Target, acyl carrier protein from Pseudomonadota: MKAEQSEVVKIIHDANTQIDFDKLSPEIYLRDIGADSLDMMTILLGLQDKYGIEIPDEAVEKLNSVAAICDFINNT

Starting binder, a 114-residue nanobody (VHH): QVQLQESGGGLVQAGGSLRLSCAASGSISSDAFMGWYRQAPGKQREFVAISNGRRSLYAGSVKGRFTISRDNAKNTVYLQMNSLEPEDTAVYYCNVIQNKRKYWGQGTQVTVSA

Co-folded model of the target and the binder:
């Protein structure tokens, strides 16, 4: 399965996060535009739900931007 | 506006079980995220579990021992805690996320004795 950046952006939208979507770009760190630890958990849950995958604990720290999330899913 | 009330905390011996409940008032959408965090004395609040009604995510320290579940008819989320250890001693907080807002309960104390 190949994840596209637009799909990941939609997941982040649906995760009810408080990020500033006007500043969102593929490379920006989500925490730099307002994501807190709870937002990261809702995003992670949305990714696992959409792609039907289990994201291991050691990979979570790498999922810090739209681009990084796409890279992770596409290399899994 | 959502108000949350936890219950089911208490004192239990190591190896025992408890079931926490969190009743939500107000309108809760089926797409809401509902979950549990905990805070032990002198520590930061830490993630325990979260669910969107279809999937659940657990902290590594509780995976396999704790189960989050949800009763939409009662607007209630549960945390079944098995094989409790003294390290699980904390105040457990329920949370709900919907409409880009985060709601927290007041917490319920869980104490696990050796």
């Amino acid at each position: 399965m190949k994840a596209e950046q637009s799909e990941v952006v939609k997941i982040i939208h649906d995760a009810n996060t408080q990020i500033d979507f006007d500043k969102l770009s593929p490379e920006i760190y989500l925490r730099d535009i307002g994501a807190d630890s709870l937002d990261m958990m809702t995003i992670l849950l949305g990714l696992q739900d959409k792609y039907g995958i289990e994201i291991p604990d050691e990979a979570v720290e790498k999922l810090n931007s739209v681009a990084a999330i796409c890279d992770f899913i596409n290399n899994t | 506006q959502v108000q949350l009330q936890e219950s089911g905390g208490g004192l239990v011996q190591a190896g025992g079980s408890l079931r926490l409940s969190c009743a939500a008032s107000g309108s809760i959408s089926s797409d809401a995220f509902m979950g549990w965090y905990r805070q032990a004395p002198g520590k930061q609040r830490e993630f325990v579990a979260i669910s969107n009604g279809r999937r659940s995510l657990y902290a590594g320290s509780v995976k396999g021992r704790f189960t989050i579940s949800r009763d939409n008819a009662k607007n209630t989320v549960y945390l079944q805690m098995n094989s409790l250890e003294p390290e699980d001693t904390a105040v457990y907080y329920c949370n709900v996320i919907q409409n880009k807002r985060k709601y927290w309960g007041q917490g319920t104390q869980v104490t696990v004795s050796a």

The site combined a hydrophobic helical face of the target (L38, M41, L44 and L45) with nearby acidic residues (D36, D39 and D49) and a loop spanning N16 to Q18. In the starting design, binder F33, Y37, F47, L57, N95 and I97 covered the hydrophobic face. Binder N52 and R54 in CDR2 engaged target D49, while CDR3 formed backbone hydrogen bonds to target N16 and, through K102, salt bridges to target D36 and D39.

Residues are numbered sequentially along each chain. All structures were computer models, and effects on binding were predicted from them rather than measured.

In round 1, the S51->I variant was built from the starting design and was predicted to be the weaker binder. Both side chains at this CDR2 position only grazed target L45. The backbone hydrogen bond from binder N99 to target N16 was lost, but the local contacts offered no explanation.

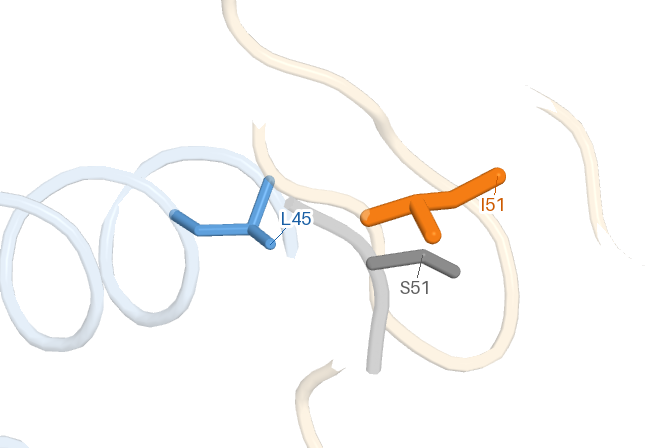
S51->I beside target L45, with the old side chain in gray, the new one in orange and the target in blue. Only one of the repeated predictions is pictured each time, with dashes for its possible hydrogen bonds; some don't hold up in repeat predictions, and the text doesn't count them.

In round 2, the starting design was altered by N99->R, and its predicted grip stayed about as it was. This CDR3 residue bonded to target N16 through its backbone in both cases, which probably made the side chain's identity unimportant.

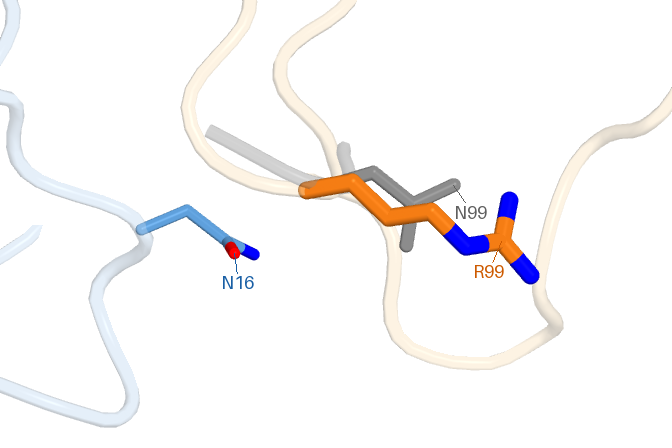
N99->R with target N16.

With S56->F in place in round 3, computed binding stayed about level. Serine and phenylalanine alike lay at the fringe of target L45 and Q48, so the aromatic ring added little contact in CDR2. Binder N99 again lost its bond to target N16, here without evident cost.

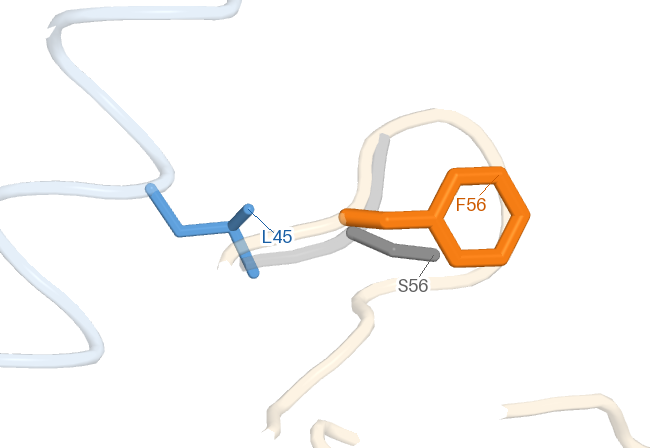
S56->F beside target L45.

In round 4, N52->K, R54->N and K100->L together were predicted to render the binder far less potent than the starting design. Previously, binder N52 had rested on target L45 and hydrogen-bonded to D49, binder R54 had formed a salt bridge with that aspartate, and the binder K100 backbone had bonded to target N16. The variant could not be placed reliably, and no single substitution could be blamed.

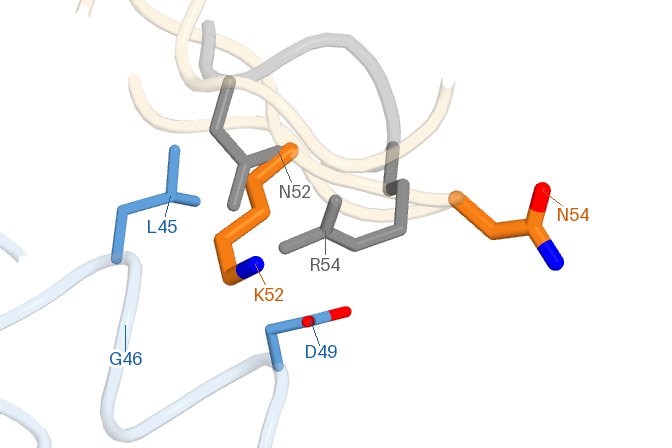
N52->K and R54->N with target L45, G46 and D49.

The R55->H variant of round 5 showed essentially unchanged predicted binding. The CDR2 arginine had lain against target Q48, D49 and G52 and bonded to the Q48 backbone. Histidine instead touched and hydrogen-bonded to D49, which may have offset its smaller reach.

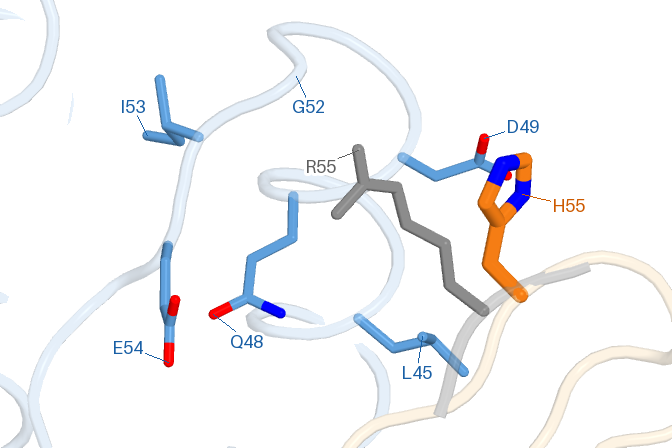
R55->H among target L45, Q48, D49, G52, I53 and E54.

In round 6, a variant carrying I50->H, R54->L and K102->R was built from the starting design and was predicted to bind more weakly. Binder H50 settled against target T42, but the uncharged L54 gave up the salt bridge to target D49. Binder R102 gained a hydrogen bond to target Q18 and kept the bridge to D36, losing that to D39. Binder N52 and N99 also lost their hydrogen bonds, and L57 left target L44. Reduced charge pairing was a plausible cause, although the substitutions were not separated.

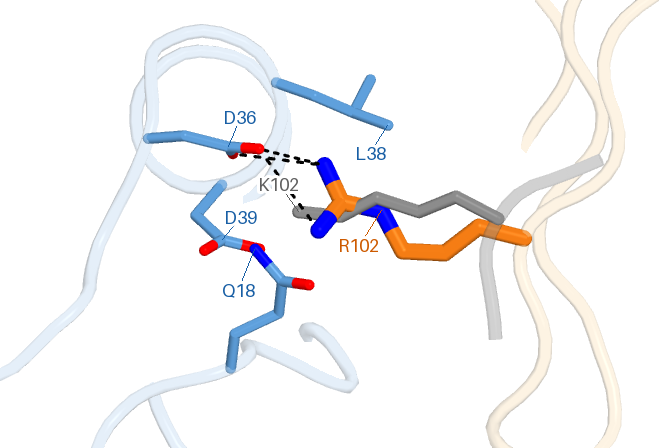
K102->R with target Q18, D36, L38 and D39.

In round 7, the starting design was altered by I97->V, which tightened its predicted grip. The shorter CDR3 side chain still rested on target L38, and binder I50 now packed against target M41 and L45. Trimming one carbon may have let the surfaces seat more closely. This variant became the best design so far.

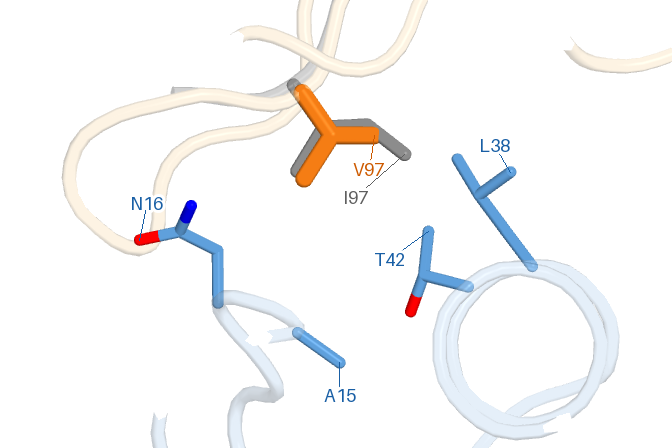
I97->V with target A15, N16, L38 and T42.

With I50->N added to that design in round 8, predicted binding fell. Asparagine kept contact with target L45 but exchanged packing on M41 for a hydrogen bond to its backbone. Elsewhere, binder G60 gained a bond to target D57, whereas binder Y37 lost bonds to target S37 and L38, and binder K102 no longer packed against target Q18. A polar amide probably suited this hydrophobic patch poorly.

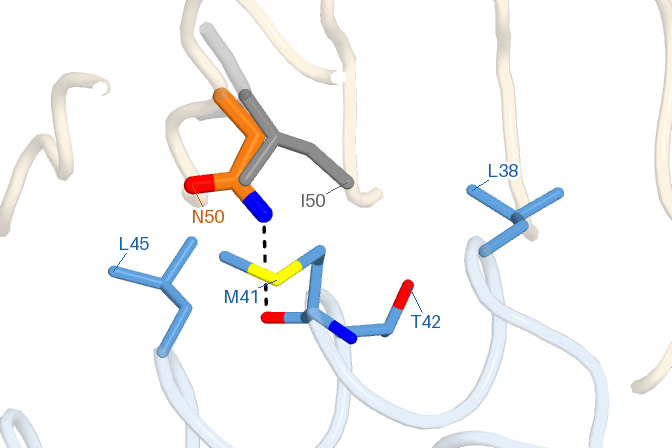
I50->N facing target L38, M41, T42 and L45.

In round 9, K100->L was predicted to make the binder far less potent than the best design so far. Lysine had lain against target N16, with backbone bonds to N16 and Q18. The variant adopted a different pose, in which leucine met target D57. An exposed aliphatic side chain may have favored this rearrangement at the expense of the loop contacts.

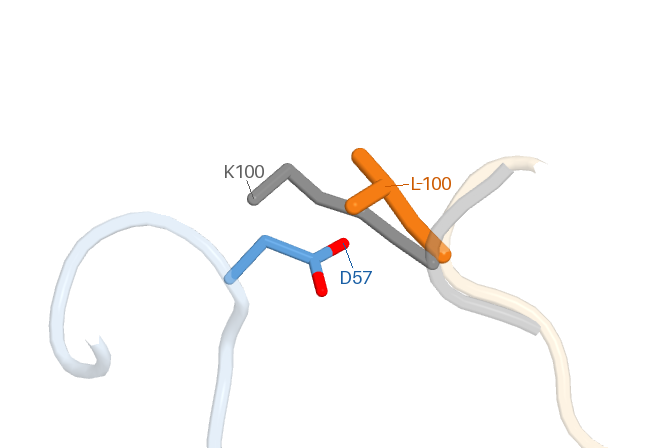
K100->L with target D57, the old binder laid onto the new pose.

The round 10 variant, combining N52->S, L57->T and V97->I, showed greatly reduced predicted binding. The replaced residues had contacted target L45 and D49, L44, and L38, respectively. No dependable pose emerged, so the effect of shortening two CDR2 side chains could not be separated from that of undoing round 7.

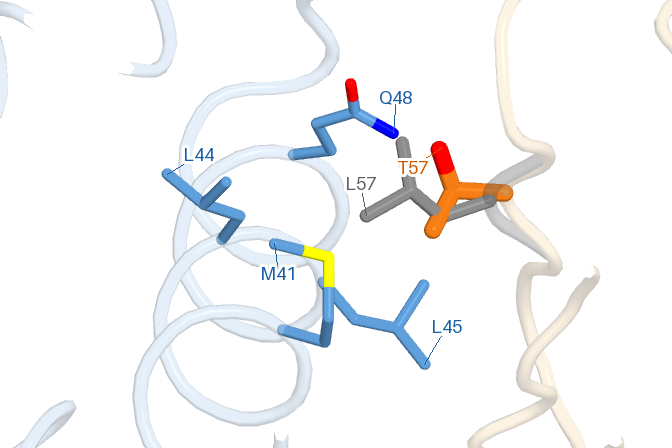
L57->T with target M41, L44, L45 and Q48, the variant laid onto the earlier pose.

In round 11, a variant with I50->R, N95->L and K102->L was built from the best design so far and was predicted to be much the weaker binder. Binder I50 had covered target M41 and L45, binder N95 had touched target L38, and binder K102 had paired with target D36 and D39. The new arrangement was unresolved; placing a charge on the hydrophobic face and removing salt bridges could both have contributed.

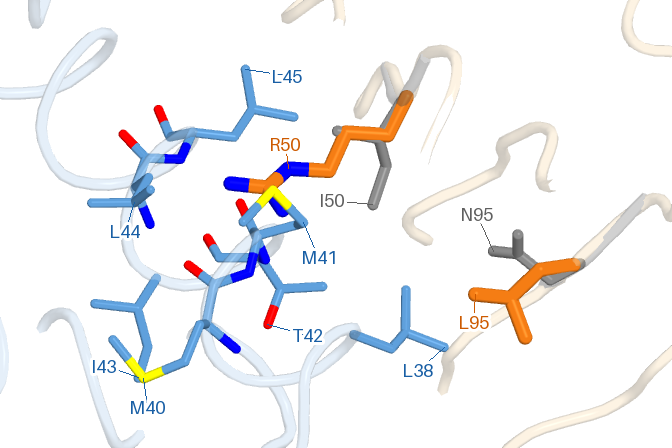
I50->R and N95->L with target L38 and M40 to L45, the variant laid onto the earlier pose.

In round 12, the binder was altered by S51->Y, leaving its modelled grip much the same. Tyrosine, like serine, only skimmed target L45. New packing of binder I50 on target T42 and a salt bridge from binder K63 to target E54 brought no clear benefit. Tolerance of tyrosine suggested that size alone had not caused the decline in round 1.

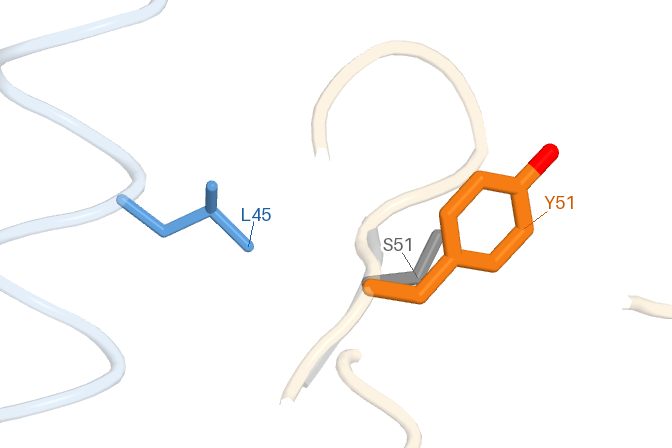
S51->Y beside target L45.

With K100->Q in place in round 13, predicted binding held roughly level. Glutamine preserved the contact with target N16 and the backbone bonds to N16 and Q18, suggesting that the positive charge was dispensable.

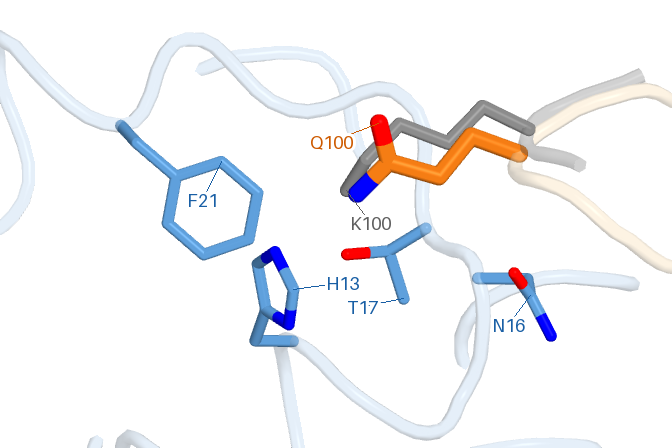
K100->Q with target H13, N16, T17 and F21.

In round 14, I50->L was predicted to render the binder more potent. Leucine retained the packing against target M41 and L45 and extended it to T42. Moving the branch point away from the backbone apparently improved the fit while keeping the position hydrophobic. The variant, carrying L50 and V97, became the best design so far.

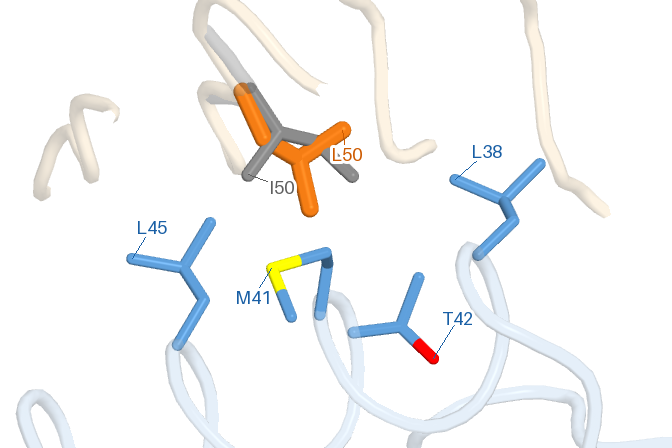
I50->L facing target L38, M41, T42 and L45.

The R101->N variant of round 15 showed about the same computed binding as that design. Neither side chain at this CDR3 position made more than glancing contact with target Q18, consistent with a peripheral role.

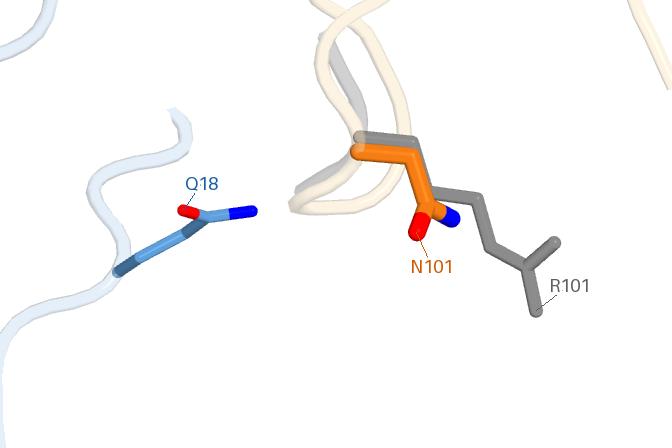
R101->N beside target Q18.

In round 16, the N52->Y variant was built from the best design so far and was predicted to be far weaker. Asparagine had touched target L45 and bonded to D49, whereas tyrosine lay against target V9, H13 and F21 in a different pose. The large ring may not have fitted the original site.

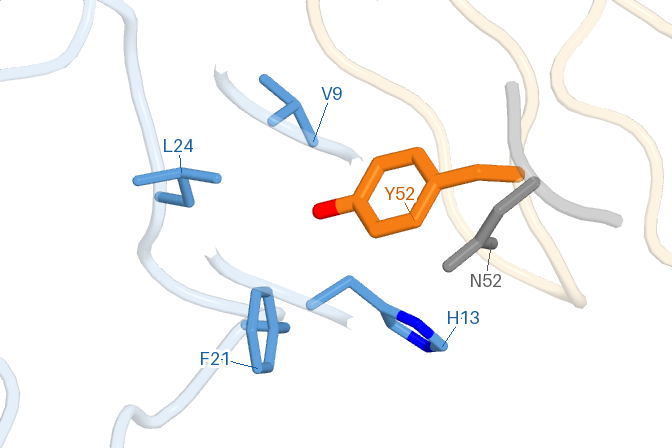
N52->Y with target V9, H13, F21 and L24, the old binder laid onto the new pose.

In round 17, the binder was altered by K100->G, and its predicted grip was about the same. Glycine lost the packing against target N16 but kept the backbone bonds to N16 and Q18. The main chain therefore appeared sufficient here, provided that the side chain did not promote another pose, as leucine may have done.

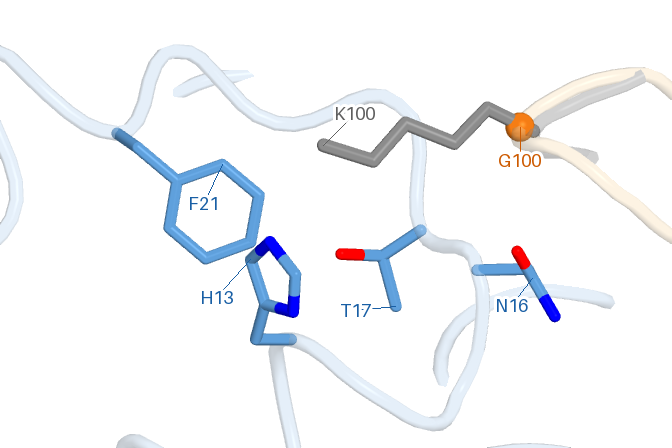
K100->G with target H13, N16, T17 and F21.

With L50->V, N52->I and V97->I in place in round 18, predicted binding fell sharply. The replaced residues had covered target L38, M41, T42 and L45, and binder N52 had bonded to target D49. Modelling gave no trustworthy placement, so new contacts could not explain the loss or apportion it.

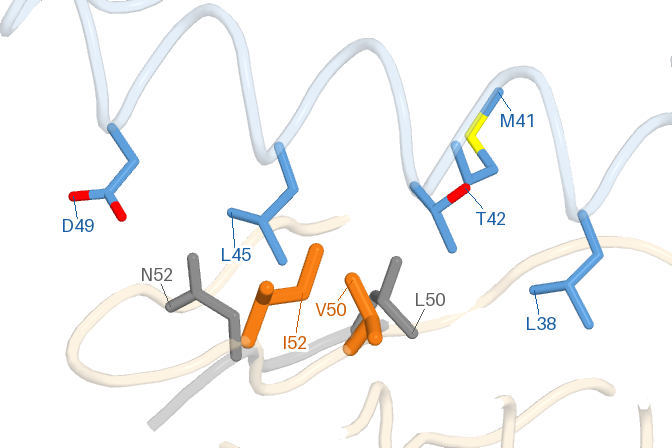
L50->V and N52->I with target L38, M41, T42, L45 and D49, the variant laid onto the earlier pose.

In round 19, R55->N, N99->H and K100->H together were predicted to make the binder more potent than the best design so far. Binder R55 had touched target Q48 and D49 and bonded to the I53 backbone; asparagine instead hydrogen-bonded to D49. Both histidines kept the existing backbone bonds to the target loop. Binder H100 also retained contact with target N16, added packing against H13 and F21, and bonded to H13 and the T17 backbone. Its polar, aromatic ring plausibly suited this mixed surface, although its contribution was not isolated. All three substitutions were kept.

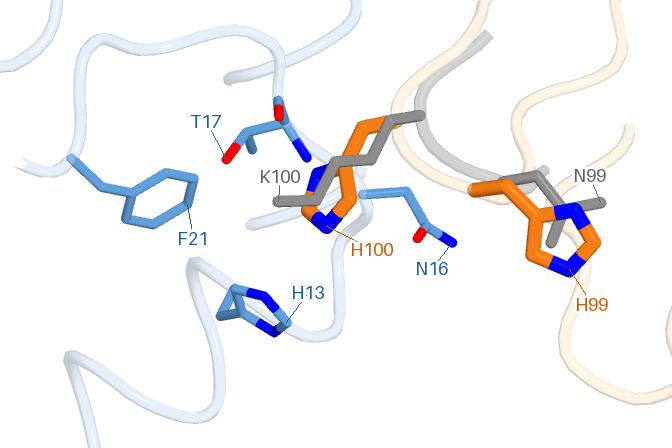
K100->H and N99->H with target H13, N16, T17 and F21.

The round 19 variant was the best overall, carrying I50->L, R55->N, I97->V, N99->H and K100->H. Its interface was modelled with confidence, and it was predicted to bind far better than the starting design.

Final binder: QVQLQESGGGLVQAGGSLRLSCAASGSISSDAFMGWYRQAPGKQREFVALSNGRNSLYAGSVKGRFTISRDNAKNTVYLQMNSLEPEDTAVYYCNVVQHHRKYWGQGTQVTVSA

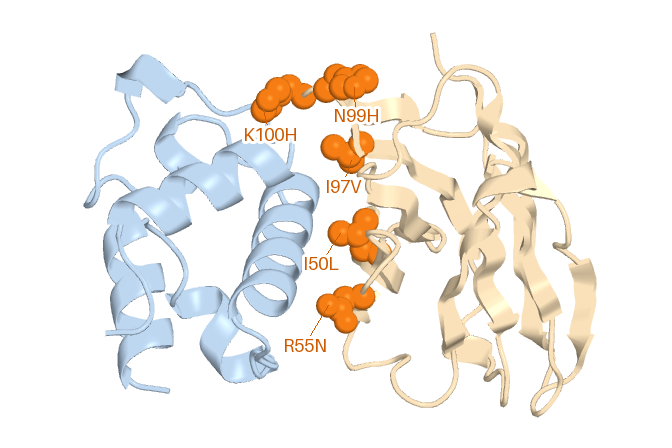
The final complex, with the target in pale blue, the binder in pale orange and side chains differing from the start as orange spheres.

Overall, the predictions favored closely fitted hydrophobic cover over target L38, M41, L44 and L45. Leucine at binder position 50 and valine at 97 each improved on isoleucine, alongside binder F33, Y37, F47, L57, N95 and W104. Around this core, the favored design kept binder R54 and K102 paired with target D49 and with D36 and D39, respectively, while binder N55 bonded to target D49 and binder K63 paired with target D57. Binder positions 99 and 100 held the target loop through their backbones and accepted several side chains, with histidine at 100 also reaching target H13 and F21.

The predictions disfavored asparagine at binder position 50, isoleucine at 51, leucine at 100 and combinations that removed salt bridges. They also favored keeping binder N52 against target L45, although its bond to D49 was absent from the final model: every variant replacing it fared far worse, but only tyrosine was tested alone. The substitutions tried at the peripheral binder positions 56 and 101 made little predicted difference.